A leucine on a helix of the target, a bacterial STAS domain-containing protein, lay at the heart of the site, where the starting nanobody met both its side chain and its backbone.

Target sequence: MKVYIFGNGNIKFSEFEVLYLKPLQELVFNKGVEFIVCDFRGVDTLIMEYLKSETPNVTVLHIGEQPRYIPDRYRTKVSQWKVIGSFEDDEARDRYAIENCTHFIAKDFNSSPKRKSGTQKNIELCLTLGKEQIE

Starting nanobody: QVQLQESGGGLVQAGGSLRLSCAASGSFGSFTSMGWYRQAPGKQRELVAAITSSGTPTYANSVKGRFTISRDNAANTVYLQMNSLKPEDTAVYYCNVVERLGGGIYKRYWGQGTQVTVSS

Predicted starting complex, target first:
């Protein structure tokens, strides 16, 4: 089970707690579950801060030479995390995450009738490629 | 409720062609994706091709260049043109659609499957 976790960069903590932490609480105890996250602000940062002491089974994806954010390694499991960079652009990084997951956790608050957010586009691609949404 | 009607399966010689169709009917909003999966005996079901509401296709590597997916949004129908068929393409082919229900909720529907058999 490989869970891709993503969402908005401007998420409120109350939204994060209800929509992300609740479904994660049982998954982090399952040693067979791997997590895929990116390196942006908001959901990405908040998820990494939650997981840093919970599981070594995390892959962090980024563009460029190093992640924009990764948690402190001191007294955490972050030293055991995988880090994959060198993607050409945001789309290539996100497609890698989506193609390599089996399940995803994501909610989008930033789309309107006139514009889809990157989170909404990635939710729809996950569903199109047959990935299972965890609620 | 969504009902899916698949057609176009059958027996064909290697190198031949088939066209699968799947029409959605019933009570539903819009489909964010439509696609085809297949399952050969003793194997796990796998994605063959899918297409978004905007017309963006995705293909499994094993069918890329031989299969073409398309959709008719007005008819709520998805098609799979299968050219240069190989014995390895033999499987039950399942139509799949994903309905956007609103409020961040999606529902996935499956067809009953149509047999494709490619003889050598």
């Amino acid at each position: 089970m490989k869970v891709y976790i993503f969402g908005n960069g401007n998420i409120k903590f109350s939204e994060f707690e209800v929509l992300y932490l609740k479904p994660l609480q049982e998954l982090v105890f399952n040693k067979g579950v791997e997590f895929i996250v990116c390196d942006f602000r908001g959901v990405d940062t908040l998820i990494m801060e939650y997981l840093k002491s919970e599981t070594p089974n995390v892959t962090v994806l980024h563009i460029g030479e190093q992640p924009r954010y990764i948690p402190d390694r001191y007294r955490t499991k972050v030293s055991q995390w995988k880090v994959i960079g060198s993607f050409e652009d945001d789309e290539a990084r996100d497609r890698y995450a989506i193609e390599n997951c089996t399940h995803f956790i994501a909610k989008d608050f930033n789309s309107s009738p006139k514009r889809k957010s990157g989170t909404q586009k990635n939710i729809e691609l996950c569903l199109t490629l047959g990935k299972e949404q965890i609620e | 409720q969504v009902q899916l009607q698949e057609s176009g399966g059958g027996l064909v010689q290697a190198g031949g062609s088939l066209r699968l169709s799947c029409a959605a009917s019933g009570s539903f909003g819009s489909f964010t994706s439509m696609g085809w999966y297949r399952q050969a005996p003793g194997k796990q079901r796998e994605l063959v091709a899918a297409i978004t509401s905007s017309g963006t296709p995705t293909y499994a590597n094993s069918v890329k260049g031989r299969f073409t997916i398309s959709r008719d949004n007005a008819a709520n129908t998805v098609y799979l043109q299968m050219n240069s068929l190989k014995p390895e393409d033999t499987a039950v082919y399942y139509c799949n659609v994903v309905e956007r229900l609103g409020g961040g909720i999606y529902k996935r529907y499956w067809g009953q499957g149509t047999q494709v058999t490619v003889s050598s």

All structures and binding outcomes here were computed rather than measured. Numbering runs sequentially along each chain instead of following an antibody scheme, and every replacement was made in the binder.

## Round 1

The affinity of a variant with Ser53 to Gln, Arg100 to Lys and Tyr106 to Phe was estimated to be far below that of the starting design. In CDR3, Tyr106 had hydrogen-bonded to target Gln120 and rested against Ile123 and Leu127, while the other two residues only grazed the target. Phe lacks the bonding hydroxyl, but the variant could not be placed reliably and no single replacement could be blamed.

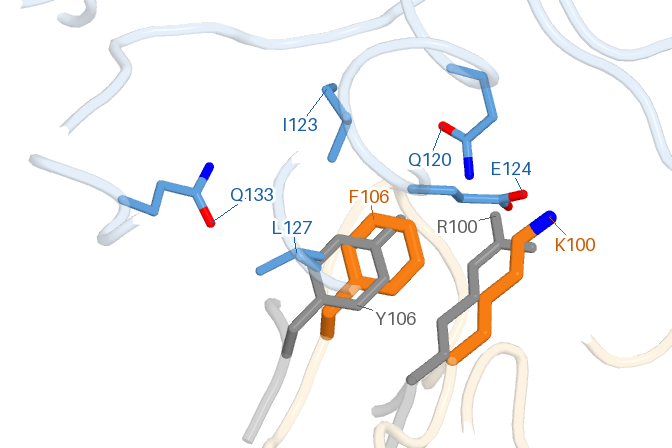
Tyr106 to Phe and Arg100 to Lys (old side chains gray, new ones orange), with target Gln120, Ile123, Glu124 and Leu127 in blue. The close-ups each come from a single predicted structure, whose polar contacts are dashed; the text follows the consensus of the predictions, so the two can differ.

## Round 2

With Ser33 to Asn, Val98 to Leu and Arg100 to Thr swapped in, the nanobody ended up a much weaker predicted binder. Ser33 in CDR1 had lain against target Thr128, and Val98 in CDR3 against Leu127. Larger side chains may have crowded the helix, though no dependable model of the complex emerged.

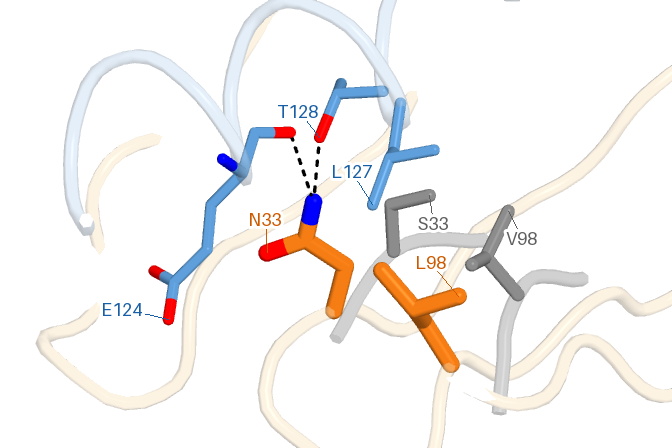
Ser33 to Asn and Val98 to Leu, near target Glu124, Leu127 and Thr128.

## Round 3

With Ala50 to Gln and Ser53 to Gln, both in CDR2, predicted engagement of the target waned sharply. Ala50 had sat against target Thr128, perhaps with no room for a long amide. The binding geometry was uncertain, however, and Gln53 may have shared the blame.

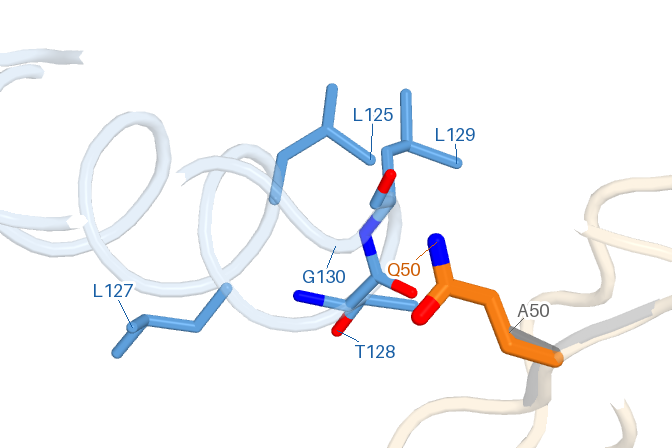
Ala50 to Gln, laid onto the earlier pose, near target Thr128 and Leu129.

## Round 4

The binder bearing Gly104 to Asn was predicted to outperform the running best and took its place. The CDR3 glycine had only skimmed the target, whereas Asn leaned on target Lys107 and hydrogen-bonded to the backbone of Asp108. This hold on a target loop apparently outweighed the loss of binder Thr32's hydrogen bond to Glu124.

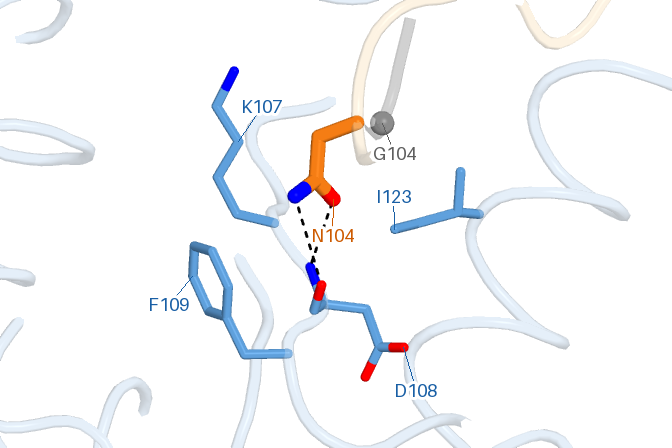
Gly104 to Asn, beside target Lys107, Asp108 and Phe109.

## Round 5

The Asn104 to Tyr variant's affinity was estimated to be much lower than that of the running best. The ring lay against target Lys107 and Phe109, and binder Ser33 gained a hydrogen bond to Thr128, but the bond to Asp108 vanished. A compact amide seemed to suit this spot better than aromatic bulk.

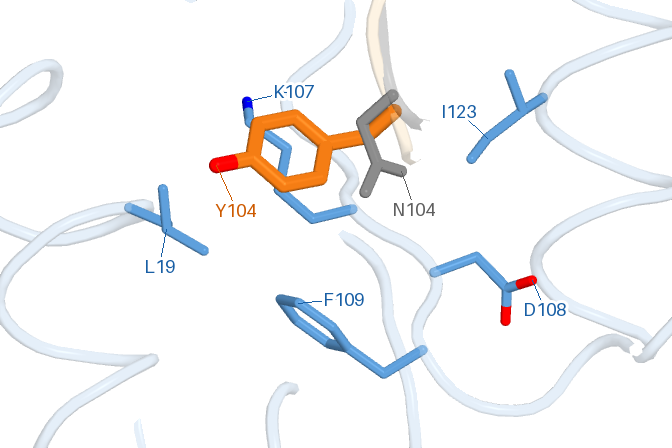
Asn104 to Tyr, beside target Lys107, Asp108 and Phe109.

## Round 6

Swapping Phe28 to Leu left predicted binding about level with the running best, and the replacement was not kept. Neither side chain at this CDR1 position made lasting contact with the target.

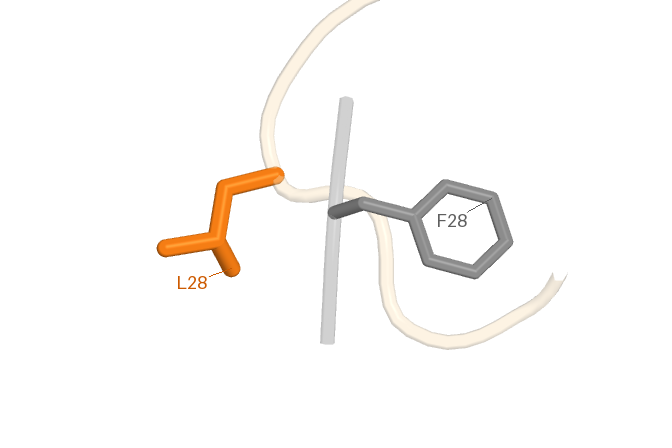
Phe28 to Leu, with no target residue near enough to draw.

## Round 7

With Thr58 to Ile, Arg100 to Gly and Tyr106 to Leu, modelled engagement fell steeply. Thr58 in CDR2 had touched target Leu129, and Tyr106 had spanned Gln120, Ile123 and Leu127. Losing the tyrosine was a plausible cause, but no trustworthy complex was obtained.

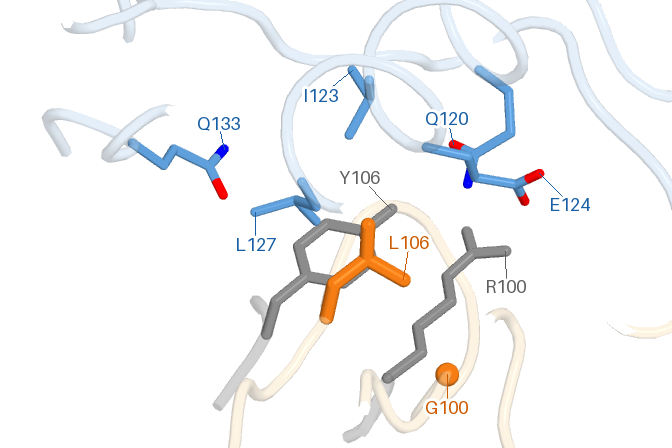
Tyr106 to Leu and Arg100 to Gly, near target Gln120, Ile123 and Leu127.

## Round 8

The binder bearing Thr32 to Val outperformed the running best in the predictions and was carried forward. Since round 4, this CDR1 threonine had only brushed target Glu124 and Thr128. Val settled against Glu124, and its neighbour Ser33 gained a hydrogen bond to Thr128. A methyl probably fitted the glutamate's carbon stem better than a hydroxyl that no longer bonded to it.

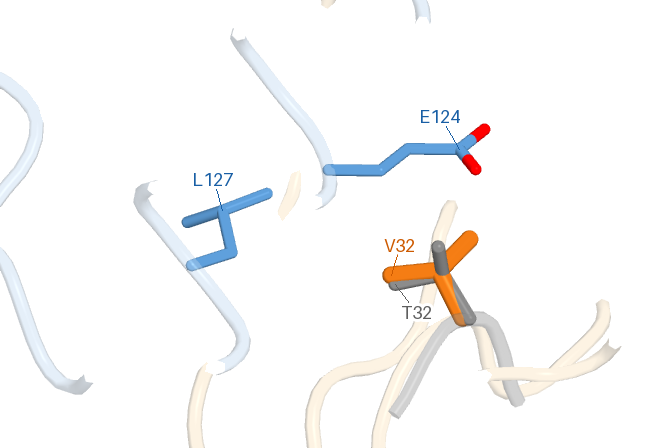
Thr32 to Val, with target Glu124 and Leu127.

## Round 9

Affinity after Tyr106 to Leu alone was estimated to be far lower than that of the running best, and the variant found no convincing position on the target. Leu offers neither a hydroxyl for target Gln120 nor a flat ring for Ile123 and Leu127, suggesting that hydrophobicity was not enough.

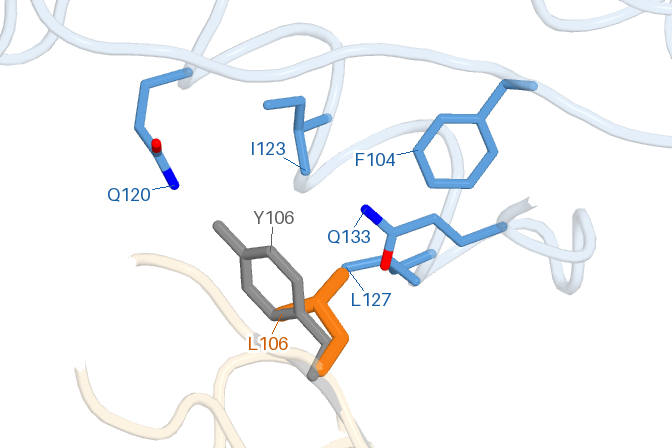
Tyr106 to Leu, laid onto the earlier pose, near target Gln120, Ile123 and Leu127.

## Round 10

Swapping in Val98 to Thr, Arg100 to Tyr and Asn104 to Arg gave a much weaker predicted binder. These CDR3 replacements put a polar group where Val had met target Leu127 and removed the amide that bonded to Asp108. Either could have hurt, as could the new ring, but the modelled complex was too uncertain to tell.

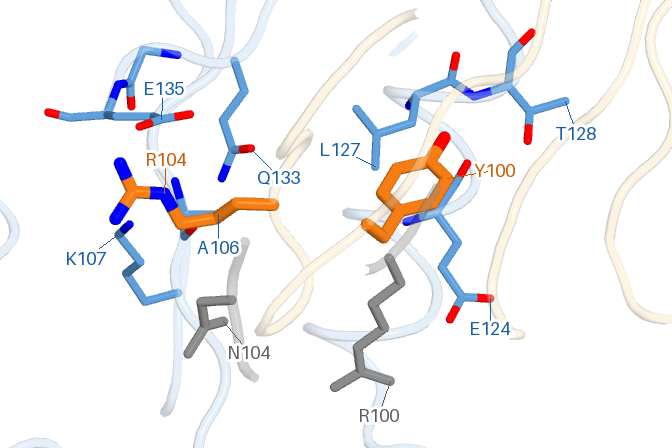
Asn104 to Arg and Arg100 to Tyr, laid onto the earlier pose, near target Lys107, Glu124 and Leu127.

## Round 11

Predicted engagement by the Tyr106 to Asn variant waned. Asn still touched target Leu127 but, probably being too short, lost Gln120 and Ile123. A new salt bridge from binder Arg100 to target Glu124 may have cushioned the loss.

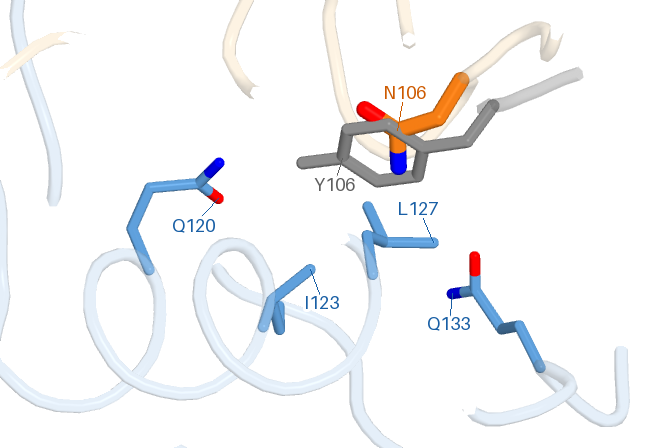
Tyr106 to Asn, with target Gln120, Ile123 and Leu127.

## Round 12

The binder bearing Val98 to Leu, Arg100 to Thr and Arg108 to Lys was computed to underperform the running best. Leu98 still met target Leu127, while Thr100 had no lasting partner. Lys108 kept the arginine's hydrogen bond to the Leu127 backbone but lost its bond to the Lys131 backbone and its contact with Gly130, perhaps because an amine spans less than a guanidinium.

The whole binder also shifted. Its Thr58 and Tyr106 gained hydrogen bonds to target Arg95 and Glu124 respectively, while Asn104 slipped off Lys107 and Tyr106 off Ile123.

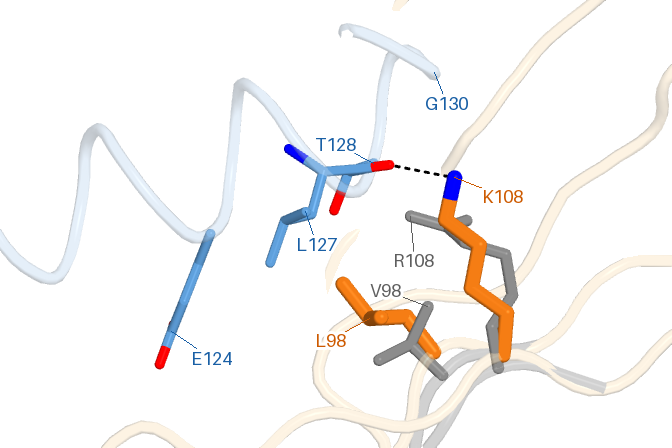
Arg108 to Lys and Val98 to Leu, with the old binder laid onto the new pose, near target Leu127 and Gly130.

## Round 13

The Tyr106 to Met variant's estimated affinity was far below that of the running best. Like Asn, Met retained target Leu127 and gave up Gln120 and Ile123. Binder Arg100 came to rest on Gln120 but formed no salt bridge, which might account for the steeper drop.

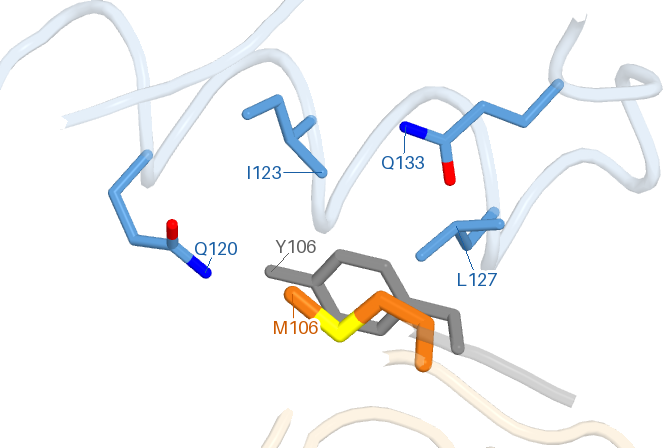
Tyr106 to Met, with target Gln120, Ile123 and Leu127.

## Round 14

With Gly29 to Phe and Gly103 to Gln swapped in, the nanobody ended up a stronger predicted binder, and both were kept. Gln103 in CDR3 reached target Phe109, which the glycine had not, and binder Thr58 gained a hydrogen bond to Arg95. Position 29 in CDR1 stayed clear of the target, though an indirect contribution could not be excluded.

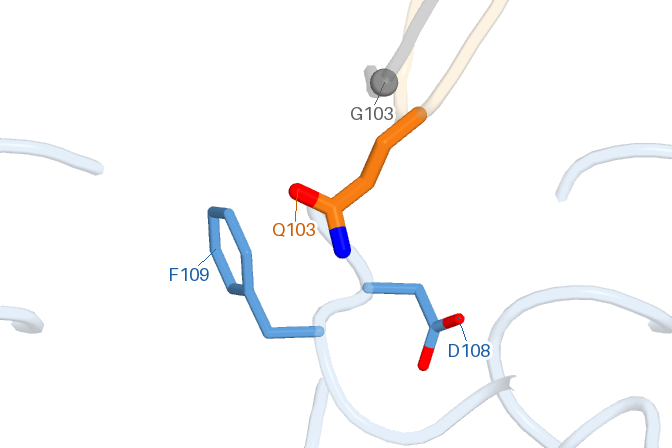
Gly103 to Gln, beside target Asp108 and Phe109.

## Round 15

Computed engagement by the Ala50 to Asp variant dropped sharply. Asp still lay against target Thr128, but binder Thr58 lost its bond to Arg95. Burying a carboxylate in a space suited to a methyl was probably costly, in keeping with the Gln-containing variant of round 3.

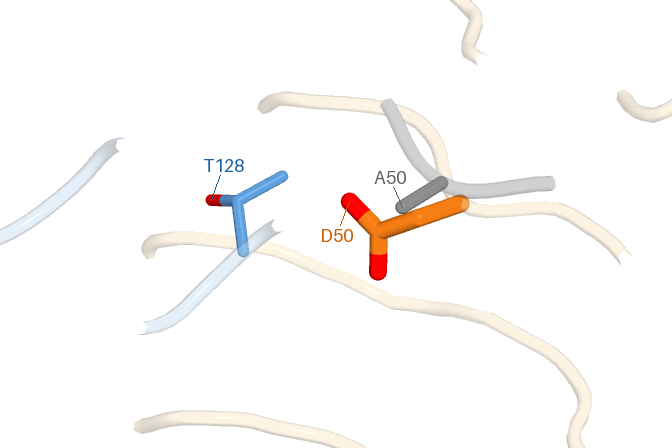
Ala50 to Asp, next to target Thr128.

## Round 16

The binder bearing Phe28 to Leu, Phe31 to Ile and Thr58 to Tyr was predicted to outperform the running best, and all three were adopted. Tyr58 gave up the hydrogen bond to target Arg95 and spread across Arg95, Leu125 and Leu129, a surface chemically suited to a broad ring. Binder Arg100 also settled onto Gln120, and Arg108 onto Leu127. Positions 28 and 31 in CDR1 remained off the interface, but the tyrosine was never tested alone.

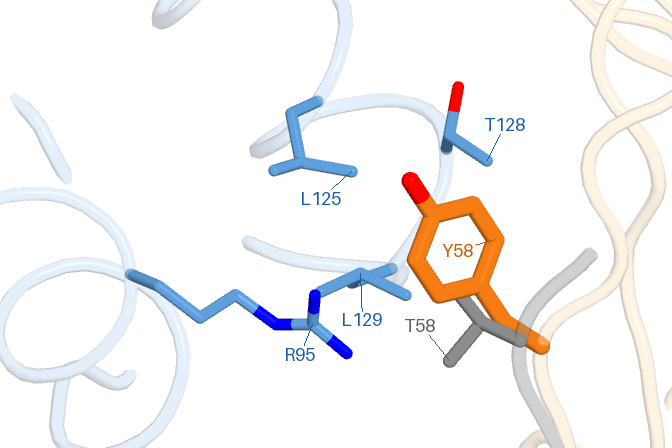
Thr58 to Tyr, with target Arg95, Leu125 and Leu129.

## Round 17

The Arg100 to Gly variant's affinity was estimated to be lower than that of the running best. The contact with target Gln120 disappeared, and binder Tyr106 lost the hydrogen bond and packing it had by then formed with Glu124. The arginine may have braced the tyrosine, or glycine may have loosened CDR3.

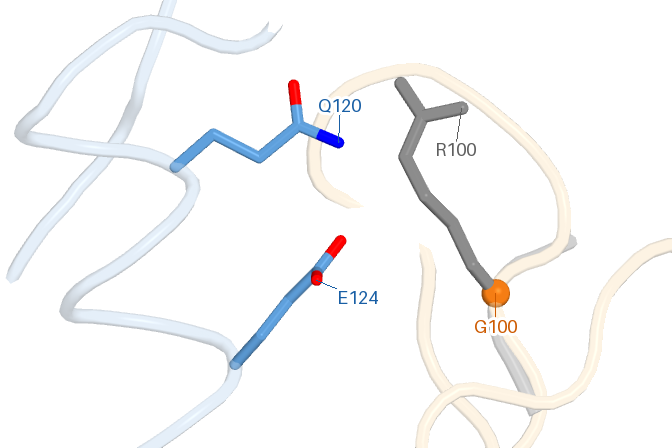
Arg100 to Gly, with target Gln120 and Glu124.

## The final design

The best design overall came from round 16 and was predicted to bind far better than the start, with a confidently modelled interface. Its new residues were Leu28, Phe29, Ile31, Val32, Tyr58, Gln103 and Asn104.

Final sequence: QVQLQESGGGLVQAGGSLRLSCAASGSLFSIVSMGWYRQAPGKQRELVAAITSSGTPYYANSVKGRFTISRDNAANTVYLQMNSLKPEDTAVYYCNVVERLGQNIYKRYWGQGTQVTVSS

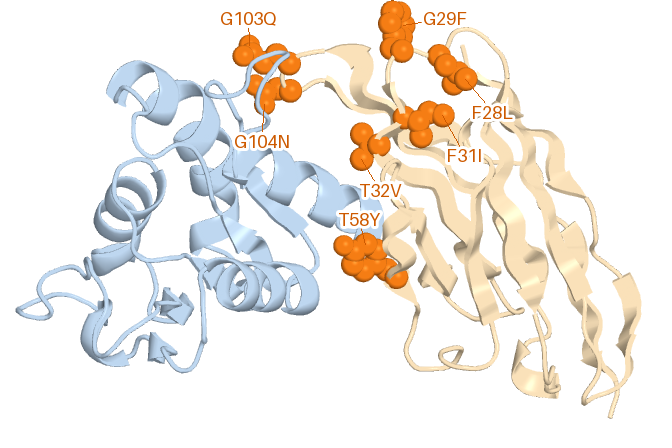
The final complex, with the target pale blue, the binder pale orange and side chains that differ from the start as orange spheres.

## What the target wanted

The predictions favored a binder that covered the helix around target Leu127. The clearest requirement was binder Tyr106, with its ring on Ile123 and Leu127 and a hydrogen bond to Gln120 or, finally, Glu124. Binder Val98 and Arg108 also held Leu127, the latter bonding to its backbone, while the long Arg100 reached Gln120. Compact Val32 and Ser33 fitted against target Glu124 and Thr128.

At the edges, the favored design had an aromatic residue at binder position 58 over target Arg95, Leu125 and Leu129, with framework Leu47 also on Leu129. Amides at binder positions 103 and 104 engaged the target loop from Lys107 to Phe109.

The predictions disfavored Leu, Met or Asn at binder position 106, bulky residues at 104, larger polar or charged residues at 50, and glycine at 100. Replacements at 33, 53, 98 and 108 fared poorly but were tried only in combinations, so the case against each was weaker.